The target is a bacterial protein region annotated as a DNA polymerase beta domain. The binder, an antibody Fv, faced a site made up of its N-terminal stretch, a neighbouring loop and the helix and strand near its C-terminus. All structures and binding outcomes here were computed, and none was measured experimentally.

Target sequence: MKTPLALPIKIPIVKLKDFCQRNEIDKLSLFGSVLREDFTPESDVDLLVEFAKGKTPGLAIVDLQDELSQMLGREVDLRTPAELSHFFRERVLSEAVIIYAKN

Starting antibody: VH: QVQLLESGAVLARPGTSVKISCKASGFPVTNYIMHWVKQRPGQGLEWIGGNISKFRSPMYDPKFQGRVTITADTSTSTVFMELSSLRSEDTAVYYCARGDLSSLAYWGQGTLVTVSS VL: DIQMTQSPSSLSASVGDRVTITCKASQDIDDYLSWYQQKPEKAPKSLIYYTTQLEDGVPSRFSGSGSGTDYTLTISSLQPEDFATYYCLQTDGTPFTFGGGTKVEIK

Co-folded model of the target and the binder:
Amino acid sequence: MKTPLALPIKIPIVKLKDFCQRNEIDKLSLFGSVLREDFTPESDVDLLVEFAKGKTPGLAIVDLQDELSQMLGREVDLRTPAELSHFFRERVLSEAVIIYAKN
Amino acid sequence: QVQLLESGAVLARPGTSVKISCKASGFPVTNYIMHWVKQRPGQGLEWIGGNISKFRSPMYDPKFQGRVTITADTSTSTVFMELSSLRSEDTAVYYCARGDLSSLAYWGQGTLVTVSS
Amino acid sequence: DIQMTQSPSSLSASVGDRVTITCKASQDIDDYLSWYQQKPEKAPKSLIYYTTQLEDGVPSRFSGSGSGTDYTLTISSLQPEDFATYYCLQTDGTPFTFGGGTKVEIK
């Protein structure tokens, strides 16, 4: 069953919104296999996170990844754009499906 | 600012096809799920389908499966819906909409398709 | 398919009235319920998503509530610009399905 809006995972929208606001996140997006037909119940969920300018949390990003994994009920791989290979970064950004954007 | 501009009204004969465009401005279409909604004259709203990503087939309501094709052209920021084998009950306004979280947050102005018998 | 039964199909009300519109789903939709306002010859406008979350710019007199199969849109004090048709939409499972609509008319 696909929710919300035909995604292959369930997203607890109020919890996600609160999480993003608390951690000064400007944008959170899905990328990788979740957007493809080869996504399975065992697949990790790849999330691309963009923080407010100057708010990227060094090592604490591992804590954020763990919290998102608990929230989504499956393993999350949380990456910033800078952590993406230079060769693939623009393609990933252009293809990622946004699930949260700050006004 | 977010805007969705649909193509103009169409008068079509039964058995032919129509292709409606939805041009997006203010956002990249590849980062959102774009949907199509049907409304017959004086009737309610009916979801047709949506384009999830370029790596997955679009999702369609089974009532339209086999007659509807949703595509996108990223170079022009335009989404298309093609409906084939037109029937009189296909006379309706067709809306495109951008999906935001769990809602259809932004809508085009609608395209009237009239199928004359 | 998940059926959405929306009631009433129409109602008459005066400015200042409290208006309540309900949608009942044929199965639990886990709060994936949104509300739309449509005026004649206009596209629908999103009001509420995820049961209770107000879209930006929507007046606070609109509120949503519910859970499971039963969901409600409330307009606490009806204004002249609120006379319109209202729809719910479930997005828990495809095909996504709208309620049949509620026309709110001037008494």
């Amino acid at each position: 069953m696909k929710t919300p809006l035909a995604l292959p995972i369930k997203i607890p929208i109020v919890k996600l919104k609160d999480f993003c606001q608390r951690n000064e996140i400007d944008k959170l997006s899905l990328f990788g296999s979740v957007l493809r037909e080869d996504f399975t119940p065992e697949s990790d969920v790849d999330l691309l996170v963009e923080f407010a300018k100057g708010k990227t949390p060094g090592l604490a990003i591992v804590d954020l990844q763990d919290e998102l994994s608990q929230m989504l009920g499956r393993e999350v791989d949380l990456r910033t754009p800078a952590e993406l290979s230079h060769f693939f970064r623009e393609r990933v950004l252009s293809e990622a499906v946004i699930i949260y954007a700050k006004n | 600012q977010v805007q969705l501009l649909e193509s103009g009204a169409v008068l079509a004969r039964p058995g032919t096809s129509v292709k409606i465009s939805c041009k997006a401005s203010g956002f990249p279409v590849t980062n959102y799920i774009m949907h199509w909604v049907k409304q017959r004259p004086g009737q309610g709203l009916e979801w047709i389908g949506g384009n999830i990503s370029k790596f997955r087939s679009p999702m369609y309501d089974p009532k339209f499966q086999g007659r509807v094709t949703i595509t996108a052209d990223t170079s022009t920021s335009t989404v298309f819906m093609e409906l084939s084998s037109l029937r009189s009950e296909d006379t309706a306004v067709y809306y495109c909409a951008r999906g935001d979280l769990s809602s259809l947050a932004y809508w085009g102005q609608g395209t009237l398709v009239t199928v004359s018998s | 398919d998940i059926q959405m039964t929306q009631s009433p199909s129409s109602l008459s009300a005066s400015v200042g009235d409290r208006v309540t519109i309900t949608c009942k789903a044929s199965q639990d939709i886990d709060d994936y319920l949104s509300w739309y306002q449509q005026k004649p010859e206009k596209a629908p406008k999103s009001l509420i998503y995820y049961t209770t979350q107000l879209e930006d710019g929507v007046p606070s007199r609109f509120s949503g509530s519910g859970s499971g199969t039963d969901y409600t849109l409330t307009i606490s004090s009806l204004q002249p610009e609120d006379f319109a048709t209202y729809y719910c939409l479930q997005t828990d499972g495809t095909p996504f399905t709208f309620g049949g609509g509620t026309k709110v008319e001037i008494k």

HC and LC mark the antibody's heavy and light chains, each numbered sequentially.

The first candidate was HC Gly99Leu + LC Asp56Glu. The glycine, in CDR-H3, only grazed target Leu5, while the aspartate, in CDR-L2, hydrogen-bonded to target Asn103. Predicted affinity improved greatly, and this became the current lead. HC Leu99 packed against target Leu5, while LC Glu56 hardly reached Asn103. Extra hydrophobic contact is a plausible reason, though neither swap was tried alone.

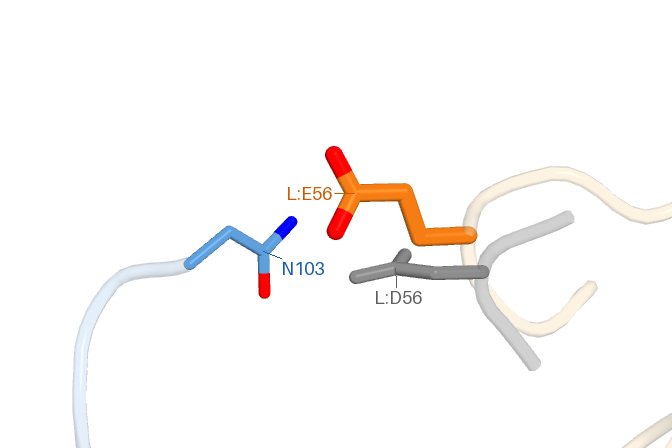
LC Asp56Glu beside target Asn103, with the old side chain gray, the new one orange and the target blue. Each close-up shows one of several predicted models, with close polar atoms joined by dashes; a bond that most other predictions lack is treated as absent in the text.

Next came HC Asn31Gln + LC Glu56Asp, the latter a reversion. In CDR-H1, Asn31 hydrogen-bonded to the target backbone at Leu93, Ser94, Ala96 and Ile98; LC Glu56 made little contact. The pair seemed to hurt modelled binding. The aspartate regained its bond to target Asn103, but the glutamine lost the one to Ser94. The longer amide may fit that backbone less neatly.

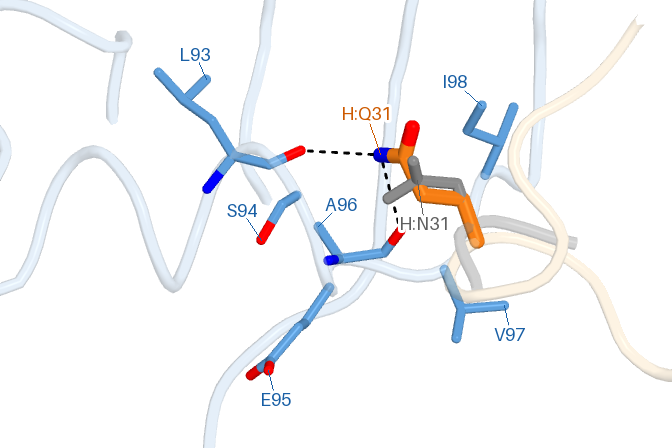
HC Asn31Gln with target residues Leu93 through Ile98.

LC Thr52Asp changed a CDR-L2 residue with no lasting target contact. Applied to the current lead, it was about neutral for predicted binding and was not kept. The aspartate also stayed clear of the target, which probably explains the indifference.

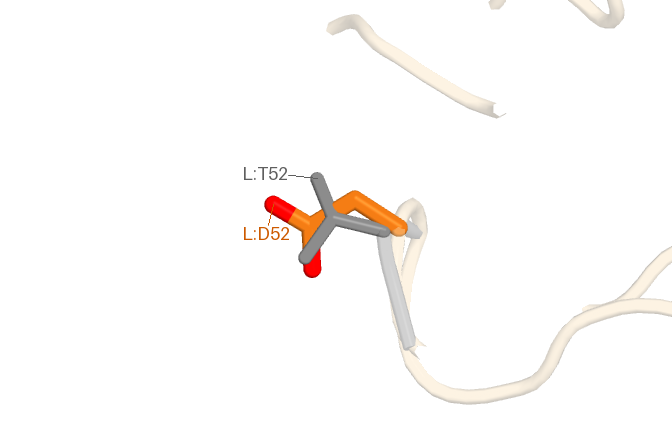
LC Thr52Asp, with no target residue near enough to draw.

In HC Ser53Thr + LC Tyr32Leu, the CDR-H2 serine had packed against target Leu35 and bonded to its backbone. The CDR-L1 tyrosine had touched target Pro4, Leu5 and Lys10 and bonded to the backbone of Ile11. Computed affinity fell sharply. The threonine kept the serine's contacts and added target Val97, but the leucine retained only Pro4. Losing the ring and hydroxyl looks costly, although the threonine may share the blame.

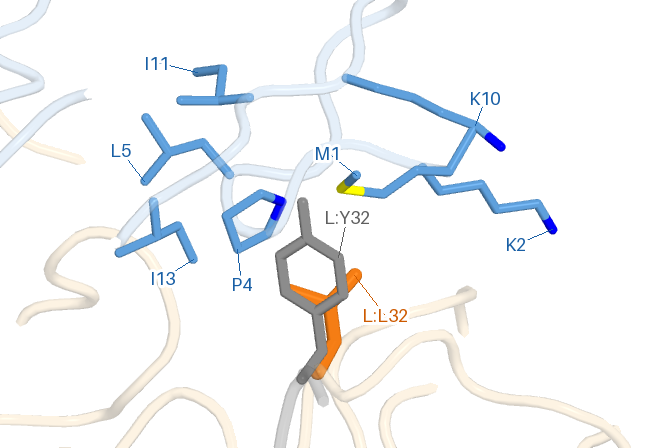
LC Tyr32Leu among target residues including Pro4, Leu5, Lys10 and Ile11.

HC Ser57Phe + LC Asp28Gln replaced a CDR-H2 serine hydrogen-bonded to target Glu37 and a CDR-L1 aspartate whose backbone bonded to target Lys2. The combination appeared to hurt predicted binding badly. Both residues lost those bonds, and HC Ser53 let go of target Leu35. A bulky ring may have unsettled CDR-H2, but the two effects cannot be separated.

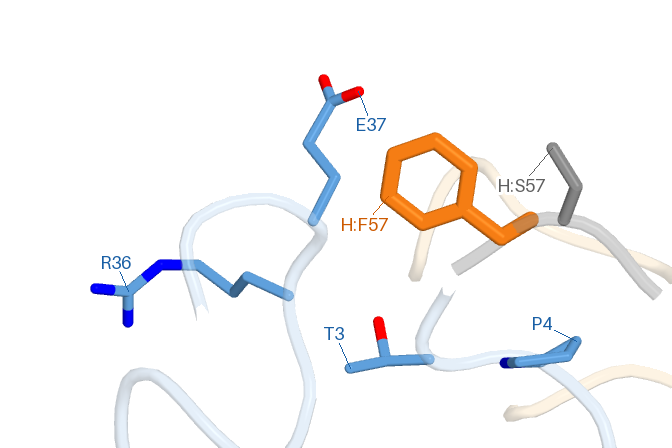
HC Ser57Phe near target Thr3, Pro4, Arg36 and Glu37.

Then came HC Leu101Ile + LC Thr91Val. The CDR-H3 leucine rested on target Ile13 and Tyr100, and the CDR-L3 threonine shared a backbone hydrogen bond with target Leu5. Together the swaps strongly disfavored binding in the model. The isoleucine kept target Ile13 but traded Tyr100 for Leu5, Ile11 and Ile99, while the valine lost the backbone bond. Either shift might be responsible.

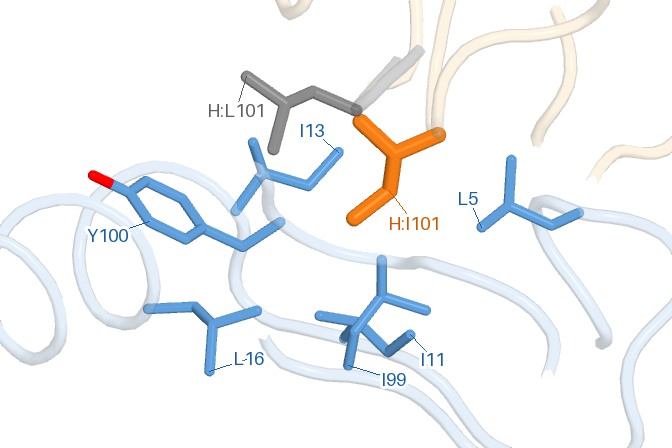
HC Leu101Ile with target residues including Leu5, Ile11, Ile13, Ile99 and Tyr100.

LC Thr51Ala altered another CDR-L2 residue that had no stable hold on the target. Predicted affinity declined. The alanine made no contact either, and packing elsewhere was reshuffled with both gains and losses, so the contacts offer no clear explanation.

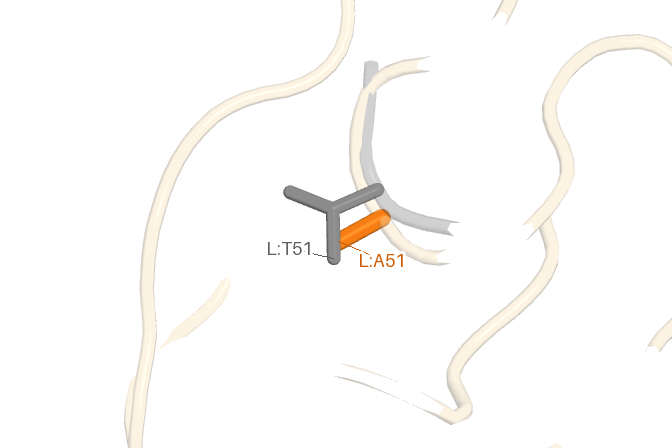
LC Thr51Ala, with no target residue within drawing range.

LC Gln53Asp replaced a CDR-L2 glutamine lying against target Val14. This seemed to weaken computed binding. The aspartate formed a salt bridge with target Lys17 but gave up Val14, and LC Tyr49 came off target Ile13. The new charge pair apparently did not repay the lost packing.

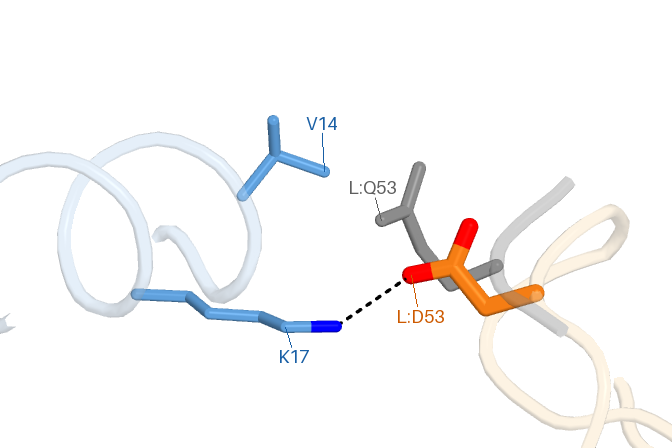
LC Gln53Asp beside target Val14 and Lys17.

HC Tyr32Glu exchanged a CDR-H1 ring that packed on target Ile98. On the current lead, it heavily disfavored predicted binding. The glutamate found no steady partner, and neighbouring HC Asn31 lost its bonds to target Leu93, Ser94 and Ile98. The ring probably both covers a hydrophobic side chain and holds the loop in position.

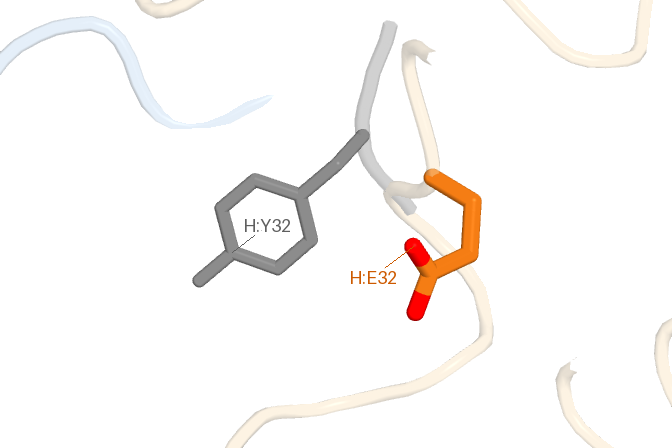
HC Tyr32Glu, with the old binder laid onto the new pose and no target residue close enough to show.

LC Phe96Tyr added a hydroxyl to a CDR-L3 ring packed against target Leu5 and Ala6. Modelled affinity dropped. The tyrosine hydrogen-bonded to the backbone of both residues in place of that packing, suggesting that this spot prefers a nonpolar ring.

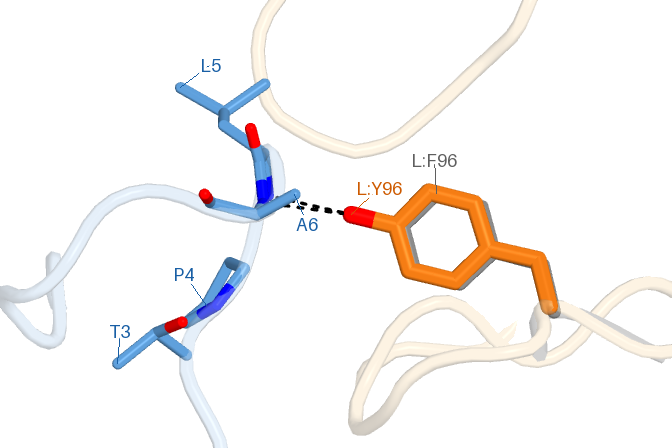
LC Phe96Tyr next to target Thr3, Pro4, Leu5 and Ala6.

HC Ile33Leu reshaped a CDR-H1 side chain touching target Leu7 and Val97. It seemed to do major harm to predicted binding. The leucine kept Val97 but moved from Leu7 to Leu5, and HC Ser53 and Met59 lost packing too. With size unchanged, the position of the branch probably mattered.

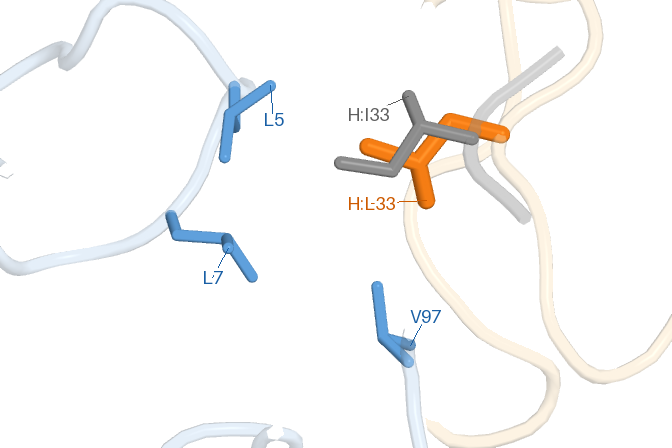
HC Ile33Leu among target Leu5, Leu7 and Val97.

HC Leu101Tyr returned, with a single swap, to the leucine on target Ile13 and Tyr100. It strongly disfavored computed binding. The tyrosine kept both contacts and reached target Lys17, while HC Ser102 lost Ile13. The ring may crowd its neighbours, though these modest changes hardly account for so large a drop.

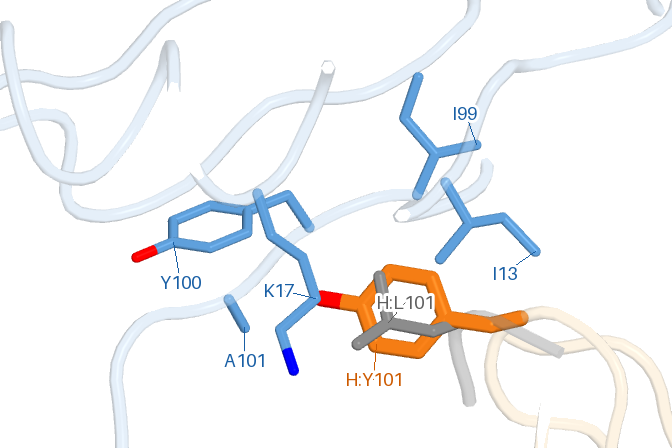
HC Leu101Tyr with target residues including Ile13, Lys17 and Tyr100.

LC Thr91Phe revisited the threonine backbone-bonded to target Leu5. Predicted affinity rose, making this the current lead. Unlike the earlier valine, phenylalanine preserved the bond and also packed against Leu5, as HC Ser102 now did. Burying that leucine more fully, with the backbone pairing intact, likely helped.

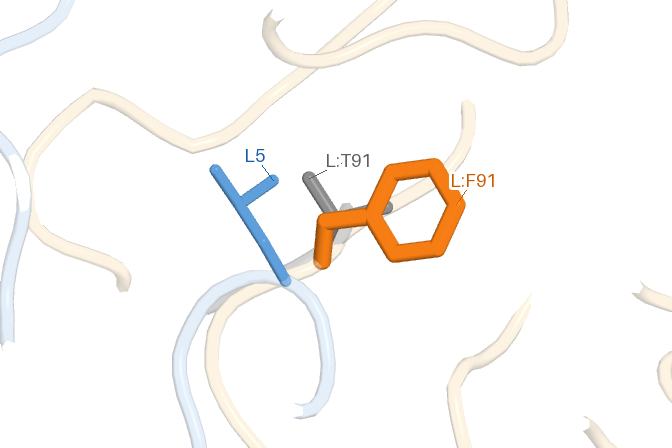
LC Thr91Phe beside target Leu5.

HC Ser53Asp put a charge on the residue that packed against target Leu35 and bonded to its backbone. It appeared very damaging to modelled binding. The aspartate lost both contacts, and HC Arg56 and Ser57 lost bonds to target Arg36 and Glu37. A carboxylate normally cannot donate a hydrogen bond as a hydroxyl does, and nearby target Glu95 may have repelled it.

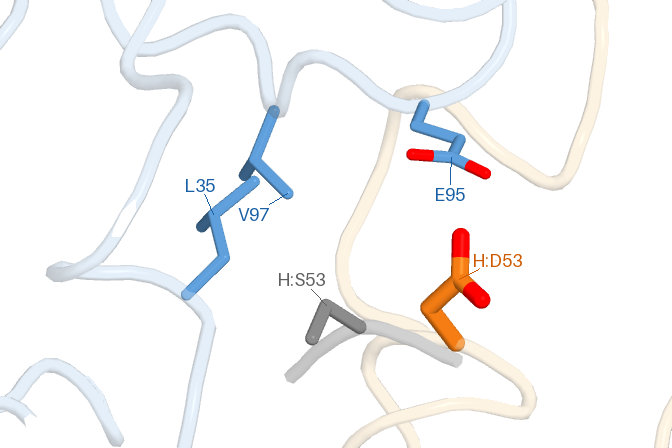
HC Ser53Asp near target Leu35, Glu95 and Val97.

LC Tyr50Ser removed a CDR-L2 ring packed against target Ile13 and Val14. Applied to the current lead, it favored predicted binding and was kept. The serine only brushed those residues, and LC Gln53 lost a hydrogen bond to target Lys17, so the contacts do not explain the gain.

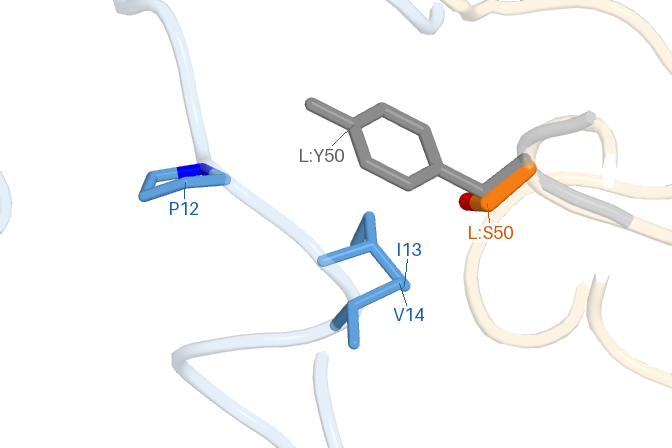
LC Tyr50Ser beside target Pro12, Ile13 and Val14.

The best design overall therefore carried HC Gly99Leu + LC Tyr50Ser + LC Asp56Glu + LC Thr91Phe, with a confidently modelled interface and far better predicted binding than the start. In this model LC Glu56 did bond to target Asn103, while HC Leu99 was no longer a clear contact, so the reason for the first gain remains uncertain.

Final antibody: VH: QVQLLESGAVLARPGTSVKISCKASGFPVTNYIMHWVKQRPGQGLEWIGGNISKFRSPMYDPKFQGRVTITADTSTSTVFMELSSLRSEDTAVYYCARLDLSSLAYWGQGTLVTVSS VL: DIQMTQSPSSLSASVGDRVTITCKASQDIDDYLSWYQQKPEKAPKSLIYSTTQLEEGVPSRFSGSGSGTDYTLTISSLQPEDFATYYCLQFDGTPFTFGGGTKVEIK

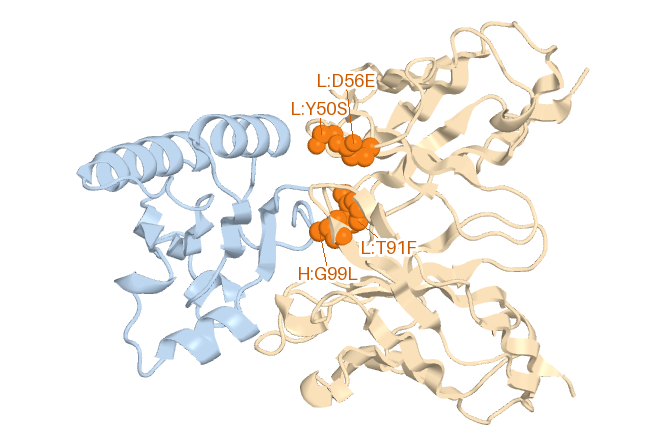
The final complex, with the target pale blue, the binder pale orange and side chains that differ from the start as orange spheres.

Against this target, the predictions favor well-fitted hydrophobic cover combined with hydrogen bonds to exposed backbone. Around target Leu5, that means phenylalanines at LC 91 and 96, tyrosine at LC 32 and probably leucine at HC 99. Target Leu7 and Val97 suit isoleucine at HC 33, Ile98 suits tyrosine at HC 32, and Ile13 and Tyr100 suit leucine at HC 101. Compact polar residues, HC Asn31, Ser53 and Ser57, appear best for bonding to the target around Leu93 to Ile98 and Leu35 to Glu37. In CDR-L2, the models prefer serine to tyrosine at LC 50 and threonine to alanine at LC 51.

They disfavor acidic side chains at HC 32, HC 53 and LC 53, a large ring at HC 101, and even a change of branching at HC 33. New salt bridges or hydrogen bonds did not improve predicted binding where they replaced packing.